Designing a minibinder for a MerR-type helix-turn-helix protein

The surface the binder covers is a strand near the target's N-terminus, the start of the following helix, and a neighbouring hairpin, where aromatic side chains lie among many basic ones. The target is an HTH merR-type domain-containing protein from Bacteria candidate phyla. The 68-residue binder pairs its first strand with the target's strand and lays its first helix across the hairpin.

Target: MAREKIRFLTIKEAAIFLGISPQTLRLWDKNGMLKPADKGKKNGYRFYCISDLQRFKQSHKAKKYLTTKKQNQKPTR

Starting binder: SDIEIEVVGDPDDDDAINVLIALMERLIRALKREGKADDLEEEFEEAVSKGGSFESFMKLLNKIVKAL

A model of the two together, with the target as the first chain:
């Protein structure tokens, strides 16, 4: 087997992966919707593990959020 | 040594370099708890002080991972 490779993303790359803004990820860290893997003790930079982001996309929380957002974007009038 | 770590991002982006630094700080704390960090901590502090490239920080990160 090949070596296991663990990939970490900046907040910008994580936002692109999820299709949201970096501001949303900062809010989600504060409200517990999605936590980063960690945050720099001195510099405050958040980093995300790509496997955690993949798991989040399949979660009930993520599906509920995306479904609600899609409904709000549809013309209902 | 069965694990390799990569930070995905633009090599010219300070955000990616700052994530590398944050990750190395965490791993060096783990090495210090095991009494293994002396040379690697000094190497890390020197690299941060001098300012390094993305590639030099990636190389140092994986050196730290191998020591765990």
């Amino acid at each position: 087997m090949a070596r296991e490779k663990i990939r970490f993303l900046t907040i910008k790359e994580a936002a692109i992966f999820l299709g949201i803004s970096p501001q949303t990820l900062r809010l989600w860290d504060k409200n517990g919707m999605l936590k980063p893997a960690d945050k720099g003790k001195k510099n405050g930079y958040r980093f995300y593990c790509i496997s955690d982001l993949q798991r989040f996309k399949q979660s009930h929380k993520a599906k509920k959020y995306l479904t609600t957002k899609k409904q709000n974007q549809k013309p209902t009038r | 040594s069965d694990i390799e770590i990569e930070v995905v991002g633009d090599p010219d982006d300070d955000d990616a370099i700052n994530v590398l630094i944050a990750l190395m700080e965490r791993l060096i704390r783990a090495l210090k708890r095991e009494g293994k960090a002396d040379d690697l901590e000094e190497e890390f502090e020197e690299a941060v002080s001098k300012g390094g490239s993305f590639e030099s920080f990636m190389k140092l990160l994986n050196k730290i991972v191998k020591a765990l």

All structures and binding effects here are computed, not measured. Every substitution is in the binder, and each design is built on and compared with the template, the best design so far.

1. Problem: Binder E25, in the first helix, only grazes target G40, K41 and K42. True or false: E25→F is predicted to weaken binding. Solution: True, it is modelled as weaker, and no reliable pose emerges. An acid may suit this lysine-rich loop better than an aromatic ring does.

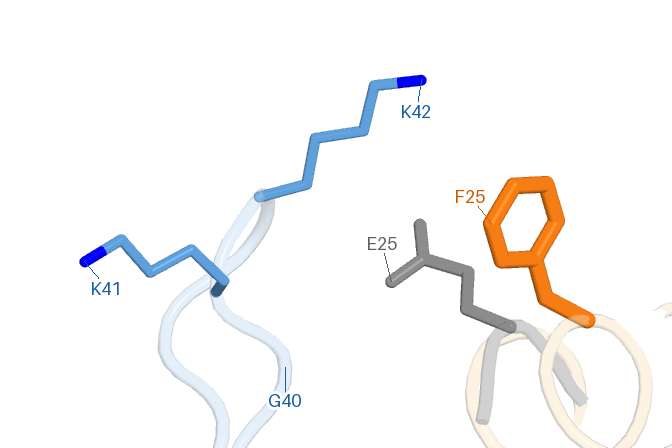
E25→F beside target G40, K41 and K42, with the old side chain gray, the new one orange and target residues blue. These views use one predicted model apiece and draw its polar contacts as dashes; only those that persist from model to model count as bonds in the text.

2. Problem: Binder D13, in the loop after the strand, forms a salt bridge with target K12, while binder E25 skims the lysine-rich loop. Does D13→E/E25→G improve predicted binding? Solution: No, it is far worse, with no dependable docking. The longer acid could misplace the bridge, or glycine could loosen the helix; the pair does not separate these effects.

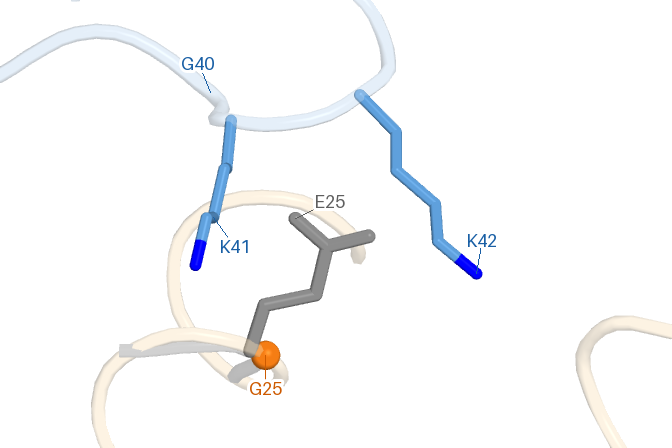
E25→G near target G40, K41 and K42, with the variant overlaid on the template's pose.

3. Problem: In the first helix, binder N18 makes a backbone hydrogen bond to target N43 and rests on Y45, and binder R26 forms a salt bridge with target D38. What affinity change is expected for N18→R/R26→H? Solution: A decrease. Binder R18 keeps the old contacts, and H26 hydrogen-bonds to target D38 and touches F47. New salt bridges join binder R29 to target D38 and binder E45 to target K42, so the contacts do not explain the loss.

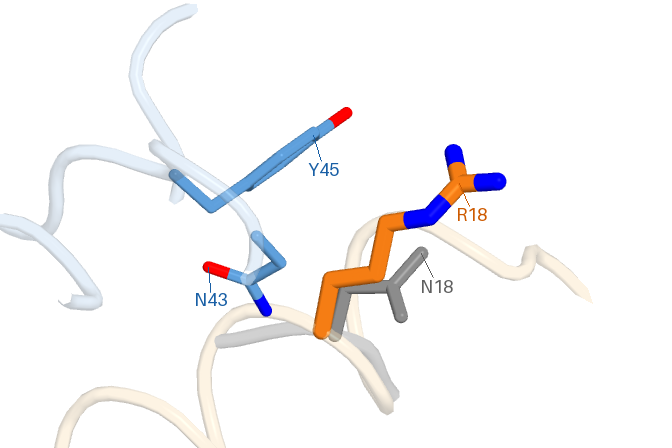
N18→R beside target N43 and Y45.

4. Problem: Binder D13 pairs its charge with target K12. Is the D13→F variant predicted to bind worse than the template? Solution: Yes, far worse, and its pose is uncertain. This lone substitution suggests that the loop needs its aspartate, probably for the salt bridge and perhaps also for its shape.

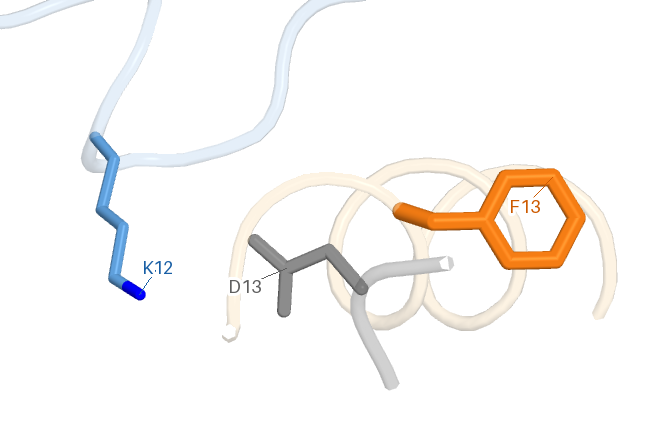
D13→F near target K12, with the variant superimposed on the template's pose.

5. Problem: Binder L27, in the first helix, has no consistent contact with the target. Does the L27→F variant lose predicted affinity? Solution: No, it gains affinity and becomes the template. The phenylalanine makes no lasting contact either, and binder D15 loses a hydrogen bond to target Y45. Better packing within the binder is possible, but the contacts offer no explanation.

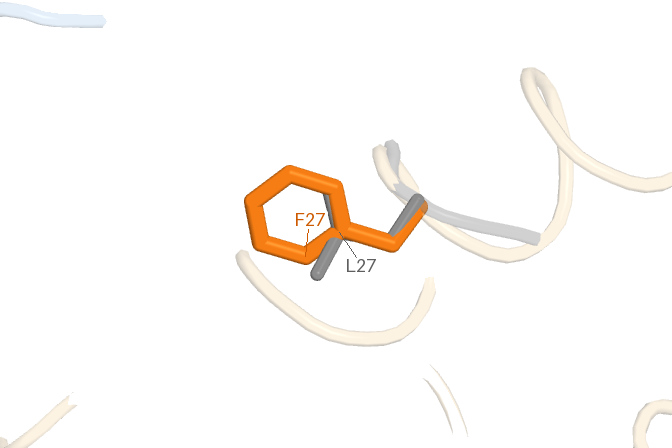
L27→F, with no target residue near enough to draw.

6. Problem: Early in the first helix, binder D15 forms a salt bridge with target K12 and touches Y45, while binder N18 hydrogen-bonds to target N43 and Y45. Categorise the predicted effect of D15→L/N18→D: affinity-enhancing, reducing or neutral. Solution: Strongly affinity-reducing. Binder L15 lies against target K12 and Y45, and binder D18 touches only target G40. The lost polar contacts may outweigh a new salt bridge from binder E25 to target K41.

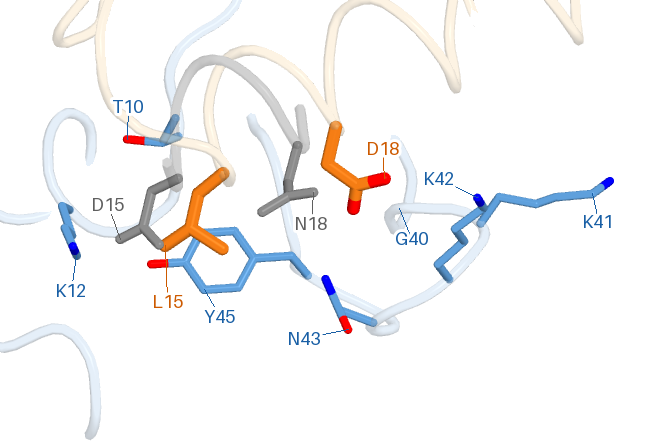
D15→L/N18→D among target residues including K12, G40, N43 and Y45.

7. Problem: Binder I5, in the strand, leans on target F8, and binder N18 holds target N43 and Y45. True or false: I5→E/N18→Q is expected to weaken binding. Solution: True, by a wide margin, and the binder finds no convincing pose. A charge against the phenylalanine could be costly, as could a longer amide at position 18.

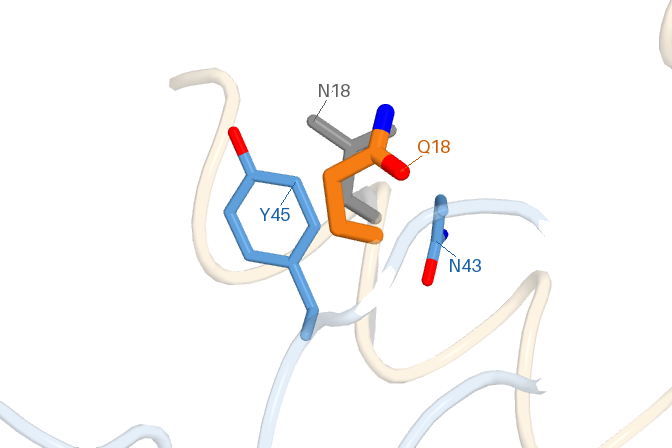
N18→Q near target N43 and Y45, with the variant placed on the template's pose.

8. Problem: Binder D2, just before the strand, shares a backbone hydrogen bond with target E4, and binder L23, in the helix, sits against target F8 and F47. Does D2→N/L23→I improve predicted binding? Solution: Yes, binding goes up, and both substitutions enter the template. Both positions keep their contacts, while binder V19 gains target Y45 and binder E25 hydrogen-bonds to the backbone of target K41. Isoleucine may seat the helix better, or removing a charge near target E4 may help.

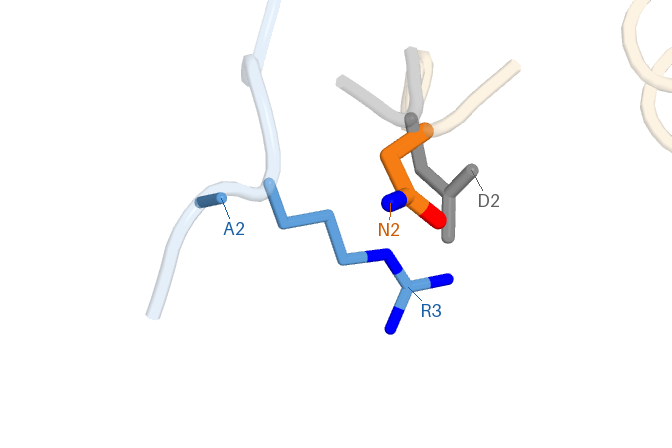
D2→N beside target A2 and R3.

9. Problem: Binder V19 touches target T10, Y45 and F47, and binder R26 touches target F47 and forms a salt bridge with D38. What affinity change is expected for V19→A/R26→H? Solution: An increase, making this the template. Binder A19 touches only target Y45, H26 hydrogen-bonds to target D38 while staying on F47, and binder E45 gains a salt bridge to target K42. Smaller side chains may let the helix settle, but histidine also appeared in the weaker design 3 and cannot take the credit alone.

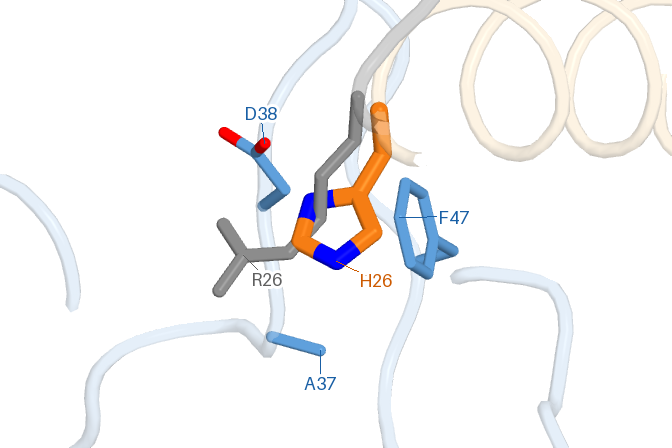
R26→H beside target A37, D38 and F47.

10. Problem: Binder E4, in the strand, pairs through its backbone with target E4 and I6 and touches K5, while binder A19 rests on target Y45. Is E4→D/A19→H predicted to bind worse than the template? Solution: Yes, much worse. Binder D4 keeps the pairing and adds a salt bridge to target R3. Binder H19 meets target L9, T10 and F47, and binder V8 loses its backbone bond to target T10, suggesting that the ring pushes the strands apart.

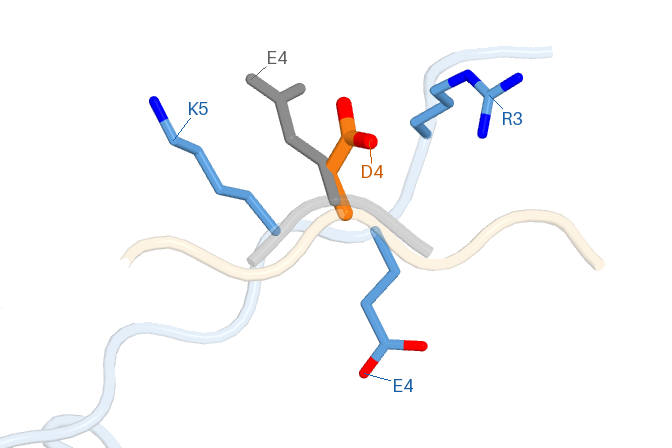
E4→D beside target R3, E4 and K5.

11. Problem: Binder A22, midway along the first helix, nestles against target Y45 and F47. Does A22→N lose predicted affinity? Solution: Yes, a great deal. The asparagine hydrogen-bonds to target N43 and the backbone of Y45, but binder E25 no longer packs against target K41, nor H26 against target D38. The larger side chain probably displaces the helix, at a cost the new bonds cannot repay.

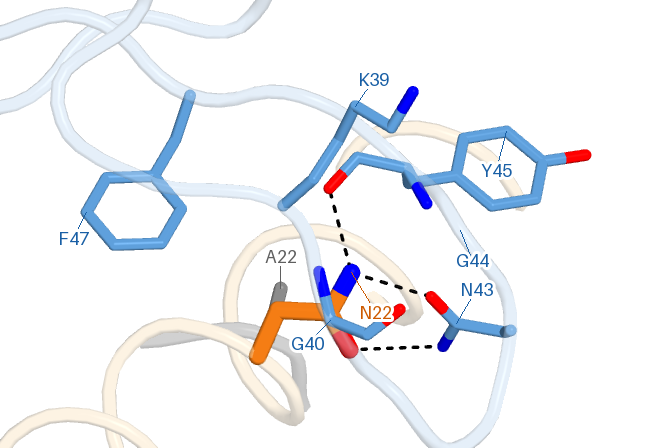
A22→N among target residues including G40, N43, Y45 and F47.

12. Problem: Binder S1, at the chain's tip, makes no regular target contact, while binder E25 touches target K41 and hydrogen-bonds to its backbone. Is S1→W/E25→Y predicted to be affinity-enhancing, reducing or neutral? Solution: Sharply reducing. The tryptophan finds no partner, the tyrosine shifts to target K42, and binder E45 loses its salt bridge to that lysine. Together with design 1, this suggests that position 25 is a poor place for an aromatic ring.

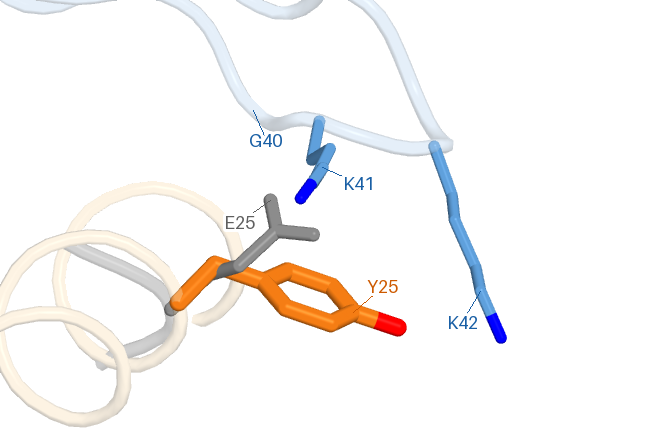
E25→Y beside target G40, K41 and K42.

13. Problem: Binder N2 makes a backbone bond with target E4, and binder D13 bridges to target K12. True or false: N2→Q/D13→M is predicted to weaken binding. Solution: True, and greatly. Binder Q2 keeps its bond and adds contact with target M1, but M13 hardly reaches target K12. Given design 4, losing the aspartate is the likelier cause.

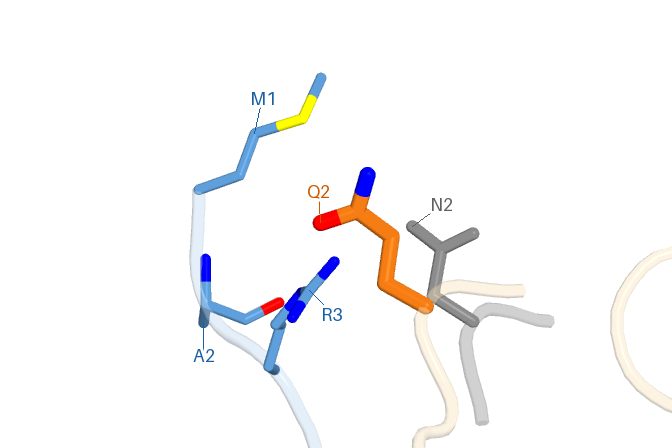
N2→Q beside target M1, A2 and R3.

14. Problem: Binder E6, in the strand, pairs with the backbone of target I6 and F8 and forms salt bridges with K5 and R7. Does E6→N improve predicted binding? Solution: No, it stays about the same, and the template stands. Asparagine retains the pairing and hydrogen-bonds to target R7, so the two salt bridges appear dispensable.

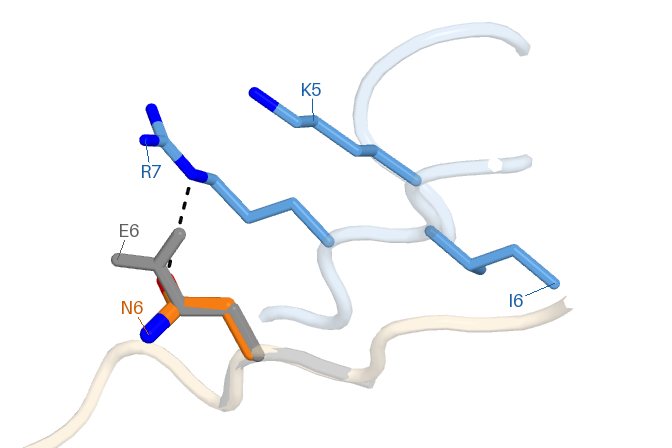
E6→N beside target K5, I6 and R7.

15. Problem: Binder E4 pairs with the target strand and touches K5, while binder D15 forms a salt bridge with target K12 and a hydrogen bond with Y45. What affinity change is expected for E4→D/D15→A? Solution: None to speak of, so neither is kept. Binder D4 again bridges to target R3, and A15 just brushes target T10 and Y45. Unless the effects cancel, both are tolerated, which points to A19→H as the trouble in design 10.

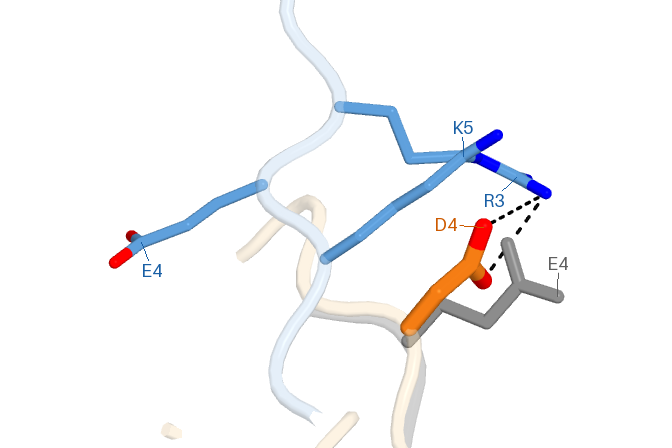
E4→D alongside target R3, E4 and K5.

16. Problem: Binder E6 bridges to both target K5 and R7. Is E6→D predicted to bind worse than the template? Solution: No, they are comparable, and the template is retained. The shorter acid bridges only to target R7 but keeps the backbone pairing, which seems to matter more here.

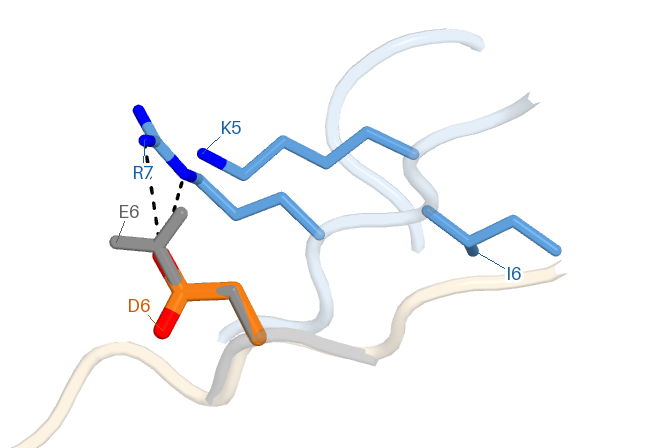
E6→D beside target K5, I6 and R7.

17. Problem: Binder V8, in the strand, touches target R7, L9 and E13 and pairs with F8 and T10, while binder D15 engages target K12 and Y45. Does V8→R/D15→Y lose predicted affinity? Solution: No, affinity is preserved, and the template is unchanged. Binder R8 brings a like charge near target R7 yet keeps its backbone bonds, and Y15 lies on target K12 and Y45. The pairing and the ring's packing may make up for what is lost.

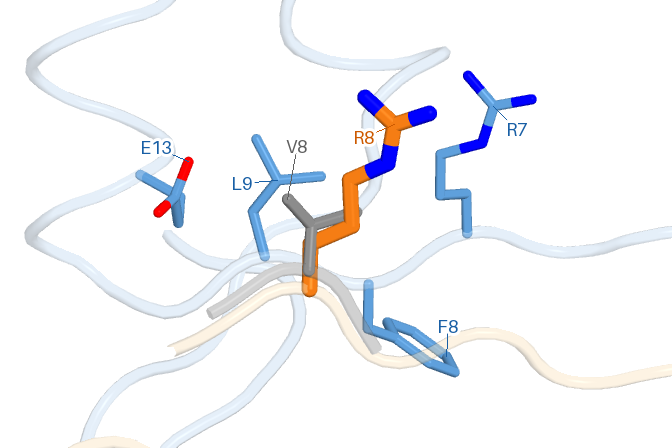
V8→R beside target R7, F8, L9 and E13.

18. Problem: Binder D15 makes polar contacts with target K12 and Y45. Categorise D15→F by predicted affinity: enhancing, reducing or neutral. Solution: Neutral, so it is not adopted. The ring packs against target I11, K12 and Y45. Position 15 seems not to need its charge, making N18→D the stronger suspect in design 6, although leucine is never tested alone.

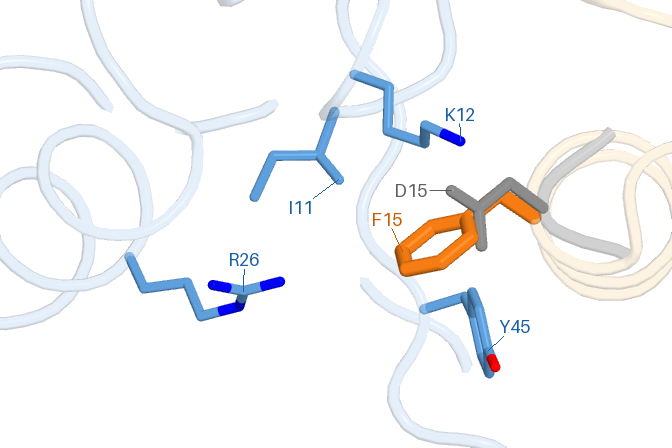
D15→F beside target I11, K12, R26 and Y45.

19. Problem: Binder I5 lies against target I6 and F8. True or false: I5→V is expected to weaken binding. Solution: False; predicted binding barely shifts, and the template stays. Valine loses target I6 but still covers F8, so a smaller branched hydrophobic residue appears sufficient.

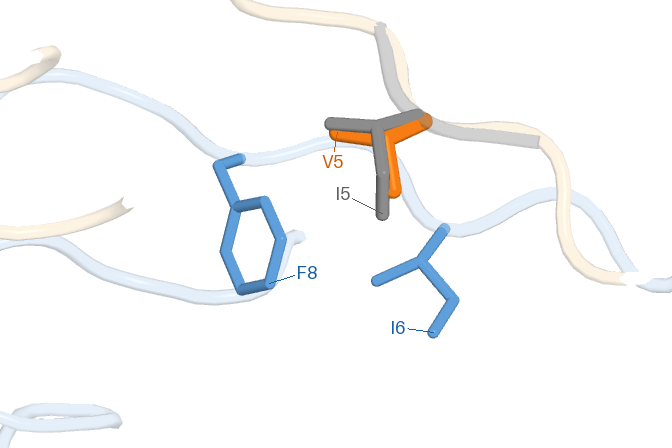
I5→V beside target I6 and F8.

The best overall is design 9, carrying D2→N/V19→A/L23→I/R26→H/L27→F. It is predicted to bind far better than the starting binder, with a confidently modelled interface in which binder F27 now touches target F8.

Final binder: SNIEIEVVGDPDDDDAINALIAIMEHFIRALKREGKADDLEEEFEEAVSKGGSFESFMKLLNKIVKAL

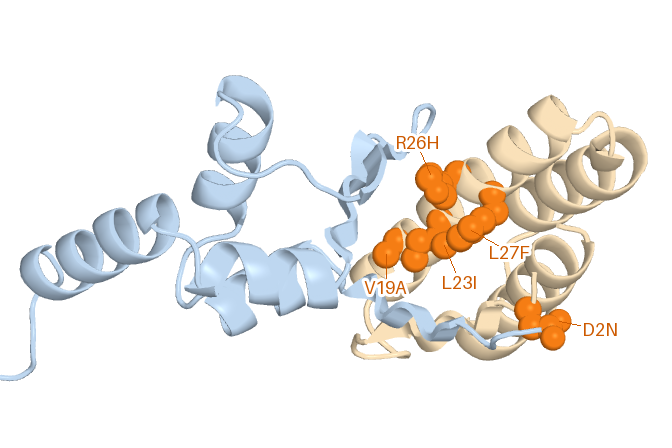
The final complex, with the target pale blue, the binder pale orange and side chains that differ from the start as orange spheres.

For this target, the predictions favor a binder strand that pairs its backbone with target E4, I6, F8 and T10. Side chains at binder positions 4, 6 and 8 appear flexible, as does position 15. Target F8 and F47 suit hydrophobic partners: isoleucine or valine at binder position 5, isoleucine at 23 and phenylalanine at 27. Alanines at 19 and 22 leave room for target Y45 and F47.

Around this core, the favored polar residues are binder D13 for target K12, N18 for target N43 and Y45, E25 for target K41, and H26 for target D38. Support for N18 and H26, as for N2, A19 and I23, comes only from paired substitutions. The predictions argue against replacing binder D13 or N18, putting an aromatic ring at 25, or crowding the helix with histidine at 19 or asparagine at 22, even when doing so adds contacts.